Scientist: The target is the tetracenomycin polyketide synthase acyl carrier protein from Streptomyces: MPQIGLPRLVEIIRECAGDPDERDLDGDILDVTYQDLGYDSIALLEISAKLEQDLGVSIPGEELKTPRHTLHLVNTETAGEVA

The starting antibody Fv, with heavy (HC) and light (LC) chains each numbered sequentially, is: VH: EVQLVQSGAEVKKPGSSVKVSCKASGGSISNDAISWVRQAPGQGLEWMGAIVPINGNTNYAQKFQGRVTITADESTSTAYMELSSLRSEDTAVYYCARDPNYAFSLDYWGQGTLVTVSS VL: NFMLTQPHSVSESPGKTVTISCTRSSGSGRGLYVQWYQQRPGSAPTTVIYENSKRFSGVPDRFSGSIDSSSNSASLTISGLKTEDEADYYCQSEDSISGAVVFGGGTKLTVL

Backbone model:
């Protein structure tokens, strides 16, 4: 699976969980927690499911912290290793 | 501070291949991605592809798909780029660069390797 | 097809301020994530700005980066121009469709 960056991650988030009402996903978001971006636990489950669907990476919703952390997890995943 | 040191200049004939090395010193590449970027004389920067050394995953620009192979040996902190079926328009300076955040953000660049393709 | 458009050249006098633009051709609704590189003639590029607005180590604070999501663009601003700032400047992001790194065409800064 090819390496992805922030624009692809934002596209995934928008497709499944939409924009937060009062936060700009096009800004400096790499180190902002998903909770501080305005996503609740249901949104994180949807993002987790979409990441698995689109990228083949299994990250539980409760392990999603910041976009930077998500990019690290996704891009270091060993192919076929996620249970 | 990480320093990327590339192999020396090469002169190649059309139809041949070139393999350029990029060795990191002063740090490890175990948590980094390594990109390869080229620049033809008088032209801009052109991304060729990248590798994540810890899992071997590669991403290639569509223009080079089928001609470029990027590899890494994390035990020696060295990445390699091989470009096959060389043509005169492949004459360029080839750079490696480090991406420490897995987010296509390059921080340290190698010194560059001139590859000249001529008959 | 994702492109980053920069002016071909800009010029300004020492001590003044210049802004170099970088406009993304498509990708509305995607995160802006732009880096800026400086390249002096005969040298490898060096990183000036990363993550839209952060200065790389050793870069003077007269260099600043910003984004404008409403215009799908980024800017590199250099105040207090010095003759040593004369170089080519490249913006860079990635194409979320292809997963490829994209560079702008480069801007030649002349300090007159």
């Amino acid at each position: 699976m090819p390496q992805i960056g922030l624009p692809r991650l934002v596209e995934i988030i928008r497709e499944c969980a939409g924009d937060p009402d009062e936060r700009d996903l096009d800004g400096d978001i790499l180190d902002v927690t998903y909770q501080d971006l305005g996503y609740d636990s249901i949104a994180l489950l949807e993002i987790s499911a979409k990441l698995e669907q689109d990228l083949g990476v299994s990250i539980p919703g409760e392990e999603l912290k910041t976009p930077r952390h998500t990019l690290h997890l996704v891009n270091t995943e060993t192919a076929g290793e996620v249970a | 501070e990480v320093q990327l040191v590339q192999s020396g200049a090469e002169v190649k004939k059309p139809g041949s291949s070139v393999k350029v090395s990029c060795k990191a010193s002063g740090g490890s590449i175990s948590n980094d991605a390594i990109s390869w970027v080229r620049q033809a004389p008088g032209q801009g920067l052109e991304w060729m592809g990248a590798i994540v050394p810890i899992n071997g995953n590669t991403n290639y620009a569509q223009k080079f798909q089928g001609r470029v192979t990027i590899t890494a040996d994390e035990s020696t902190s060295t990445a390699y780029m091989e470009l096959s079926s060389l043509r005169s328009e492949d004459t360029a300076v080839y750079y490696c660069a480090r991406d420490p955040n897995y987010a296509f953000s390059l921080d340290y660049w190698g010194q560059g390797t001139l590859v000249t393709v001529s008959s | 097809n994702f492109m980053l458009t920069q002016p071909h050249s800009v010029s300004e006098s020492p001590g003044k301020t210049v802004t170099i633009s970088c406009t993304r051709s498509s990708g509305s609704g995607r995160g802006l994530y732009v880096q800026w590189y400086q390249q002096r003639p005969g040298s490898a590029p060096t990183t000036v700005i990363y993550e839209n607005s952060k200065r790389f180590s050793g870069v003077p604070d007269r260099f600043s980066g910003s984004i404008d999501s409403s215009s799908n663009s980024a800017s590199l601003t250099i105040s207090g121009l010095k003759t040593e700032d004369e170089a080519d400047y490249y913006c860079q992001s990635e194409d979320s469709i292809s997963g490829a790194v994209v560079f702008g065409g480069g801007t030649k800064l002349t300090v007159l």

Colleague: All structures and binding effects here are computed predictions, not measurements.

Scientist: What happens in the first round, with LC glycine 31 to leucine?

Colleague: It ranks about level, so the starting design remains the parent, the best design so far. The backbone hydrogen bond to target Asp26 disappears, and leucine finds no steady partner. Other changes may offset each other: target Asp28, for instance, bonds to LC Tyr33 instead of LC Asn52 and Ser53.

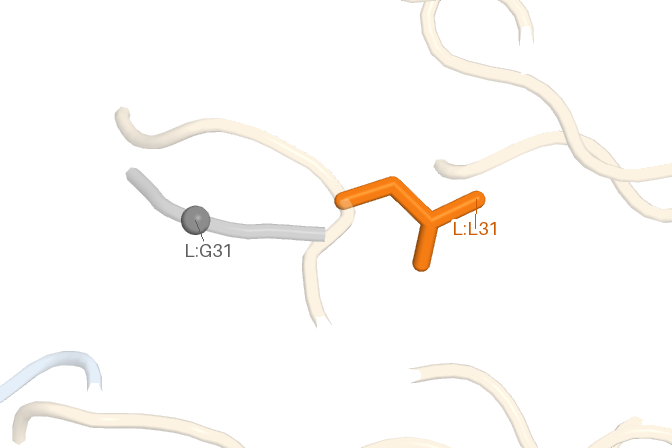
LC glycine 31 to leucine, with the old residue in gray overlaid on the new pose in orange; target residues, blue in other close-ups, are too distant to draw. The close-ups each come from a single predicted structure, whose polar contacts are dashed; the text goes by what most predictions agree on, which may be fewer bonds.

Scientist: And HC asparagine 55 to lysine?

Colleague: That ranks lower. Asparagine hydrogen-bonds to the backbone of target Asn75 and Glu77. Lysine probably cannot reproduce those bonds, though its placement is uncertain.

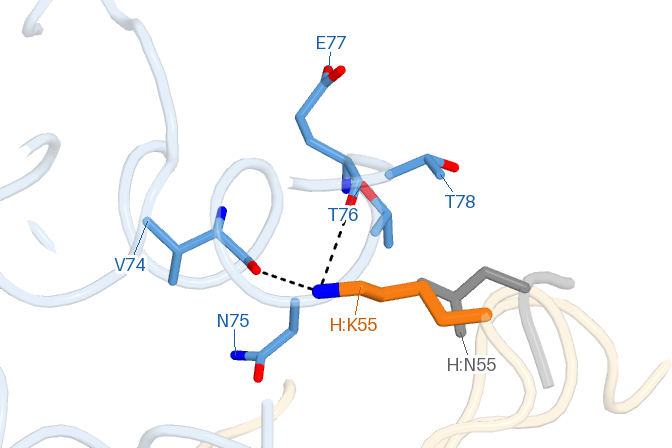
HC asparagine 55 to lysine, beside target Val74 through Thr78.

Scientist: How about LC leucine 32 to arginine?

Colleague: The ranking hardly moves. Leucine grazes target Asp26 and Gly27, whereas arginine rests against Pro7 in a shifted pose. LC Arg30 gains a salt bridge to target Asp24 and hydrogen bonds rearrange, with no evident net benefit.

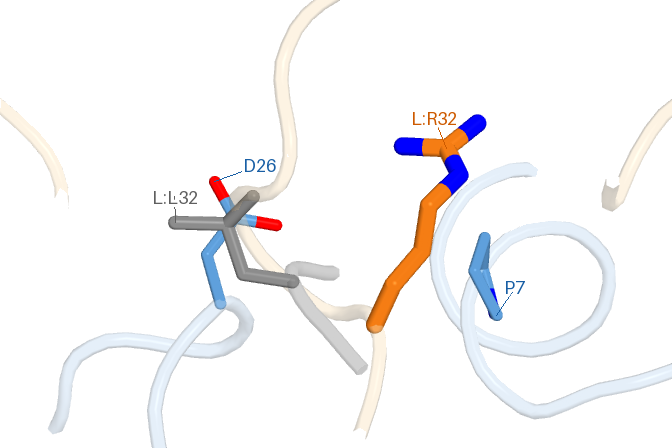
LC leucine 32 to arginine, with target Pro7 and Asp26.

Scientist: What does HC asparagine 101 to tyrosine do?

Colleague: It is computed to be unfavorable. Asparagine hydrogen-bonds to target Arg68. The ring may be too bulky here, but there is no reliable pose to confirm that.

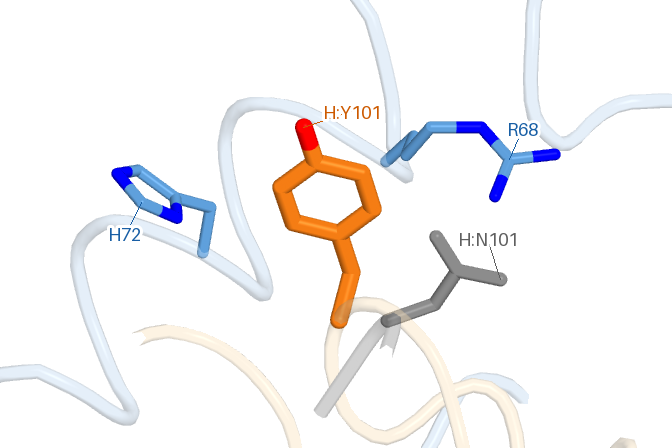
HC asparagine 101 to tyrosine, near target Arg68 and His72.

Scientist: And HC alanine 103 to valine?

Colleague: It comes out ahead in the prediction and becomes the parent. Alanine brushes target Gln3 and Leu71, and valine also just reaches Leu30. Better filling of a hydrophobic gap may outweigh the lost hydrogen bond between HC Asn101 and target Arg68.

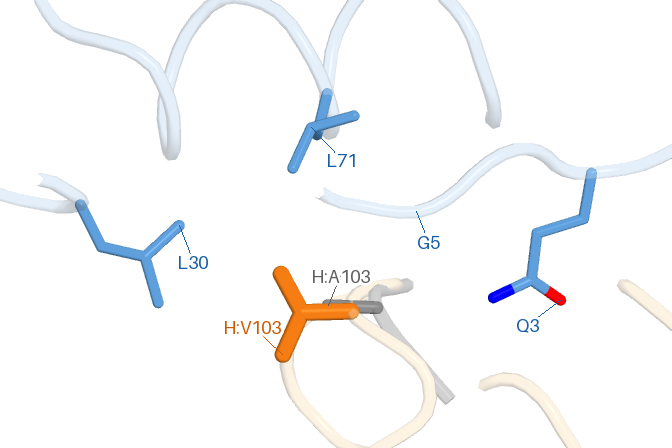
HC alanine 103 to valine, among target Gln3, Gly5, Leu30 and Leu71.

Scientist: What about HC tyrosine 102 to serine?

Colleague: This mutation ranks lower. Tyrosine lies against target His72, Asn75 and Thr76. Serine keeps the packing and backbone hydrogen bond with Asn75 but loses the other two residues. HC Val52 picks up target Thr76, apparently without making up for the ring.

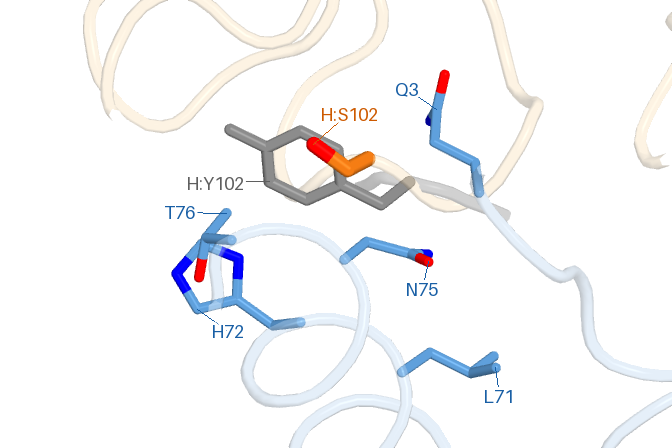
HC tyrosine 102 to serine, with target His72, Asn75 and Thr76.

Scientist: How does LC tyrosine 33 to leucine fare?

Colleague: It ranks far higher and is carried forward with HC Val103. Both side chains nestle against target Leu6 and Leu30, so the contacts alone don't explain the gain. A smaller, wholly nonpolar residue may fit that leucine patch better.

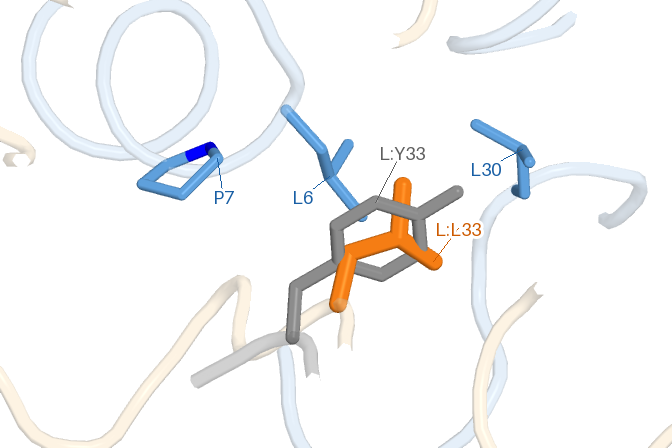
LC tyrosine 33 to leucine, beside target Leu6, Pro7 and Leu30.

Scientist: And LC glutamate 51 to histidine?

Colleague: The prediction puts it far behind. Glutamate touches target Leu30 and forms a salt bridge with Arg68, despite the like charge of nearby Asp31. Histidine cannot be placed with confidence, but it lacks the negative charge that bridge needs.

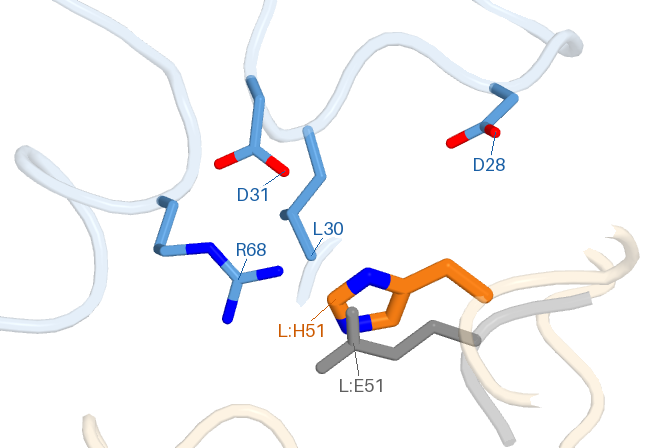
LC glutamate 51 to histidine, with target Asp28, Leu30, Asp31 and Arg68.

Scientist: What follows from HC aspartate 99 to arginine?

Colleague: It is computed to be strongly unfavorable. Aspartate hydrogen-bonds to target Gln3. The new geometry is uncertain, but a long, positive side chain seems a poor substitute for a short hydrogen-bond acceptor.

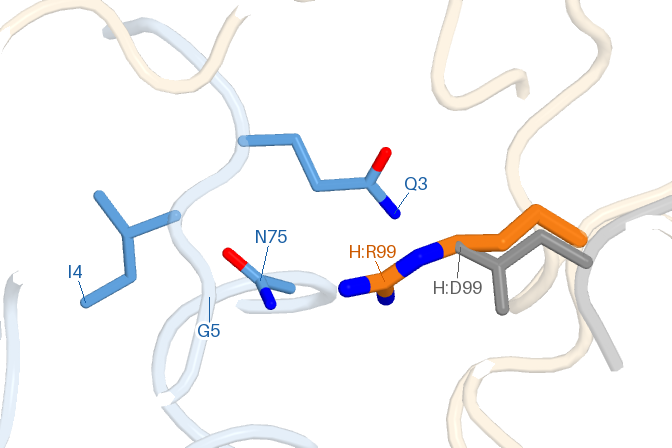
HC aspartate 99 to arginine, near target Gln3, Ile4, Gly5 and Asn75.

Scientist: What about LC glutamate 51 to serine?

Colleague: It ranks far lower, with no dependable pose. Since both small serine and larger histidine fall behind, losing the salt bridge to target Arg68 is a likelier cause than size.

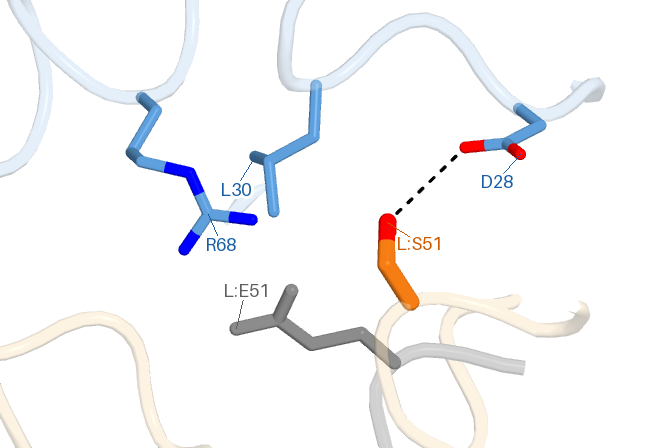
LC glutamate 51 to serine, with target Asp28, Leu30 and Arg68.

Scientist: And the round with HC asparagine 55 to leucine?

Colleague: Leucine comes out behind in the prediction. It touches target Thr76 and Glu77 but gives up asparagine's contact with Thr78 and its bonds to the Asn75 and Glu77 backbone. Together with lysine, this suggests that the short polar amide matters.

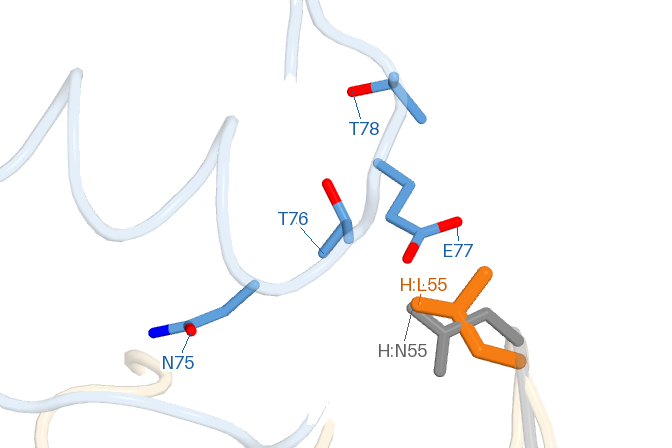
HC asparagine 55 to leucine, beside target Asn75 through Thr78.

Scientist: How does LC serine 53 to glycine compare?

Colleague: It is computed to be about neutral, and the parent stays. Serine's hydrogen bond to target Asp28 goes unreplaced, so it appears dispensable.

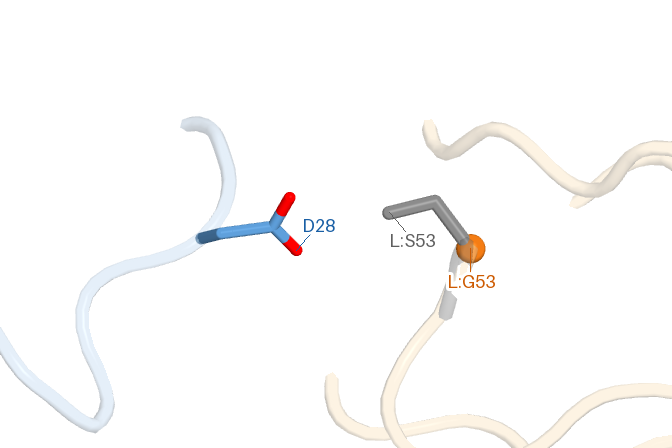
LC serine 53 to glycine, near target Asp28.

Scientist: And HC aspartate 99 to leucine?

Colleague: That ranks far lower. Leucine makes no lasting contact, so the bond to target Gln3 vanishes, and HC Tyr102 also loses its backbone bonds to target Gln3 and Asn75. Aspartate may both engage the target and organize its own loop, a role neither leucine nor arginine seems to fill.

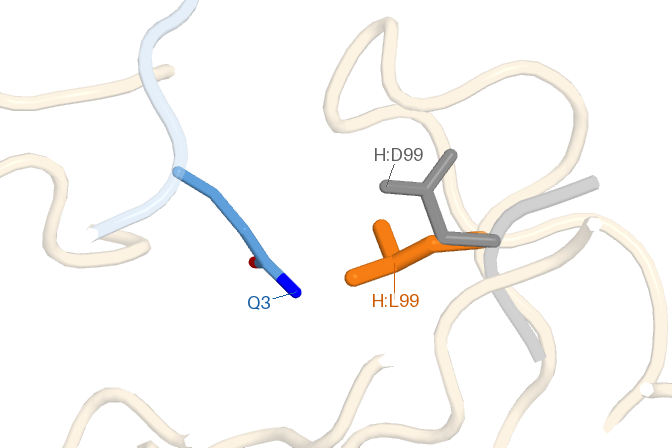
HC aspartate 99 to leucine, with target Gln3.

Scientist: What does HC phenylalanine 104 to tryptophan do?

Colleague: It falls far behind in the prediction. Phenylalanine lies along target Gln3, Ile4 and Gly5, while tryptophan keeps only Gln3. HC Asn57, Asn59 and Asp99 also lose contacts with target Met1, Pro2 and Gln3, respectively. The larger ring probably displaces the target's N-terminal segment.

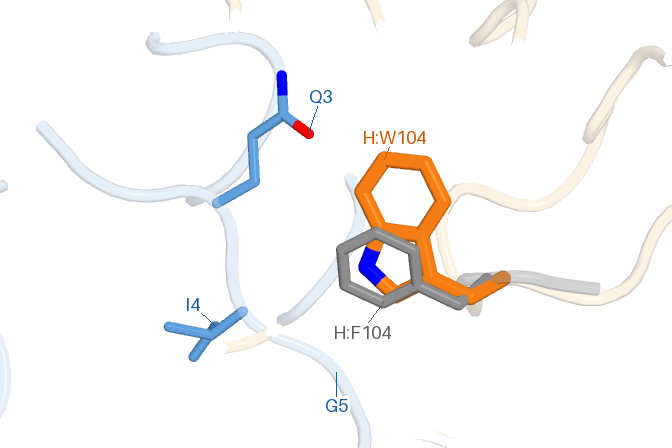
HC phenylalanine 104 to tryptophan, beside target Gln3, Ile4 and Gly5.

Scientist: How about HC aspartate 32 to serine?

Colleague: The mutation is computed to be favorable and joins the parent. Neither residue steadily touches the target, and HC Tyr102 loses its packing against target Asn75, so the contacts offer no explanation. Removing a negative charge might help against this acidic protein.

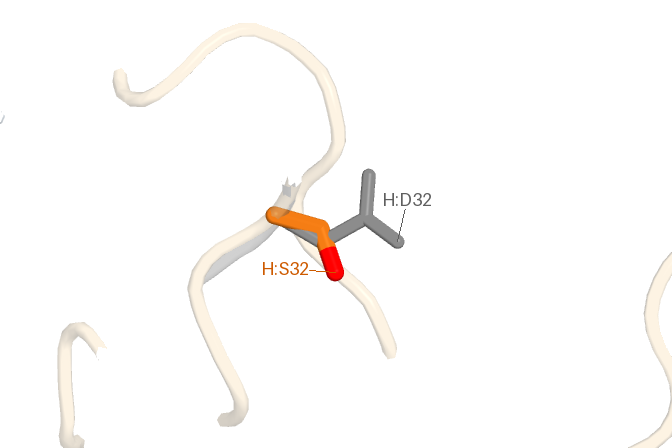
HC aspartate 32 to serine, with no target residue close enough to draw.

Scientist: And LC isoleucine 97 to glutamate?

Colleague: It ranks about even and is not kept. Isoleucine only skims target Arg8, and glutamate forms no steady salt bridge there, so little seems to be at stake.

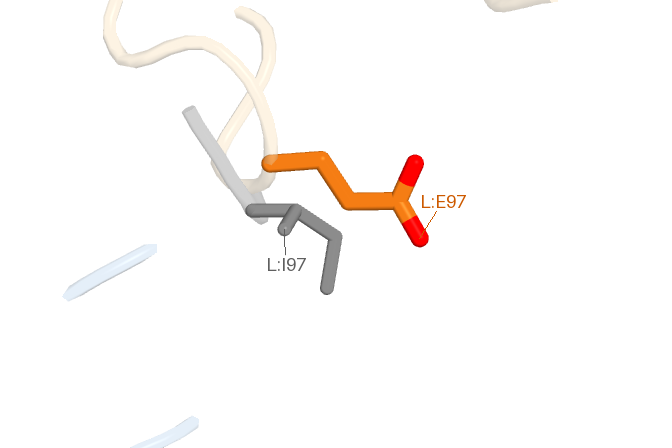
LC isoleucine 97 to glutamate, with no target residue in drawing range.

Scientist: What about LC glycine 31 to tryptophan?

Colleague: The prediction is essentially a tie, so the parent stands. In this parent, glycine lightly touches target Leu6, Pro7, Val10 and Leu25. Tryptophan presses against target Val10, Arg14, Pro20 and Ile29, and HC Tyr102 regains its packing with target Asn75. However, LC Ser28 loses its bond to target Arg14 and LC Arg30 leaves target Leu25, so gains and losses may cancel.

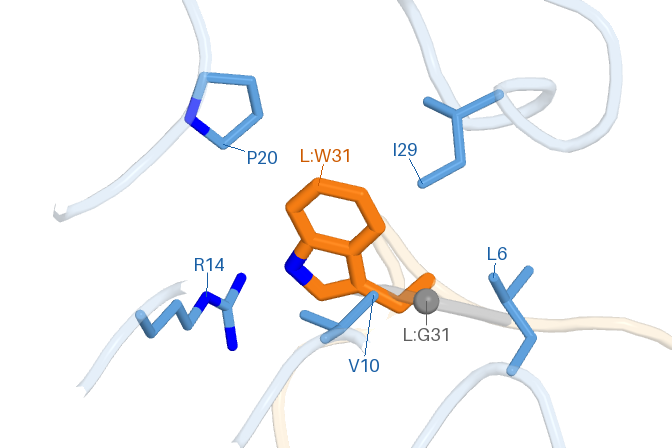
LC glycine 31 to tryptophan, among target Leu6, Val10, Arg14, Pro20 and Ile29.

Scientist: Which design is best overall?

Colleague: The one combining HC alanine 103 to valine, LC tyrosine 33 to leucine and HC aspartate 32 to serine. It ranks far higher than the start, with a confidently predicted interface: VH: EVQLVQSGAEVKKPGSSVKVSCKASGGSISNSAISWVRQAPGQGLEWMGAIVPINGNTNYAQKFQGRVTITADESTSTAYMELSSLRSEDTAVYYCARDPNYVFSLDYWGQGTLVTVSS VL: NFMLTQPHSVSESPGKTVTISCTRSSGSGRGLLVQWYQQRPGSAPTTVIYENSKRFSGVPDRFSGSIDSSSNSASLTISGLKTEDEADYYCQSEDSISGAVVFGGGTKLTVL

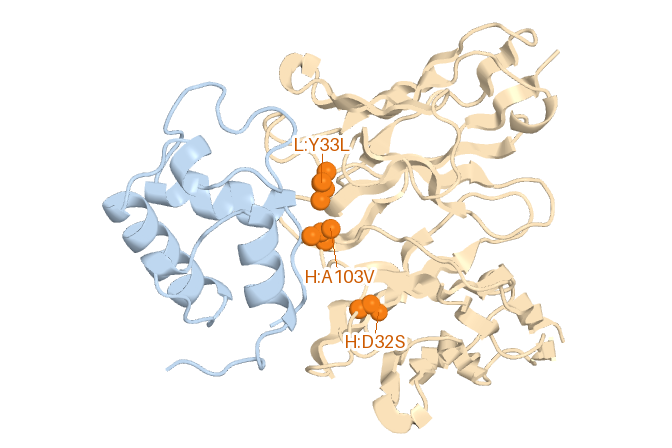
The whole final complex, with the target pale blue, the binder pale orange and side chains that differ from the start as orange spheres.

Scientist: So what does this target want from a binder?

Colleague: The predictions favor a close fit around the target's N-terminus, with HC Asp99 bonding to Gln3 and HC Phe104 lying along Gln3 to Gly5. Toward its other end, they favor an amide at HC 55 for the target backbone and an aromatic ring at HC 102 against target His72 and Thr76. Modest aliphatic side chains suit the target's leucines: LC Leu33 for Leu6 and Leu30, and HC Val103 for Leu71. A negative charge is preferred at LC 51, opposite target Arg68, while serine is preferred over aspartate at HC 32.

They argue against extra bulk at HC 101 or 104, removing the ring at HC 102, and giving up the polar partners at HC 55, HC 99 or LC 51. The mutations tried at LC 31, 32, 53 and 97 make little predicted difference, even when they add contacts.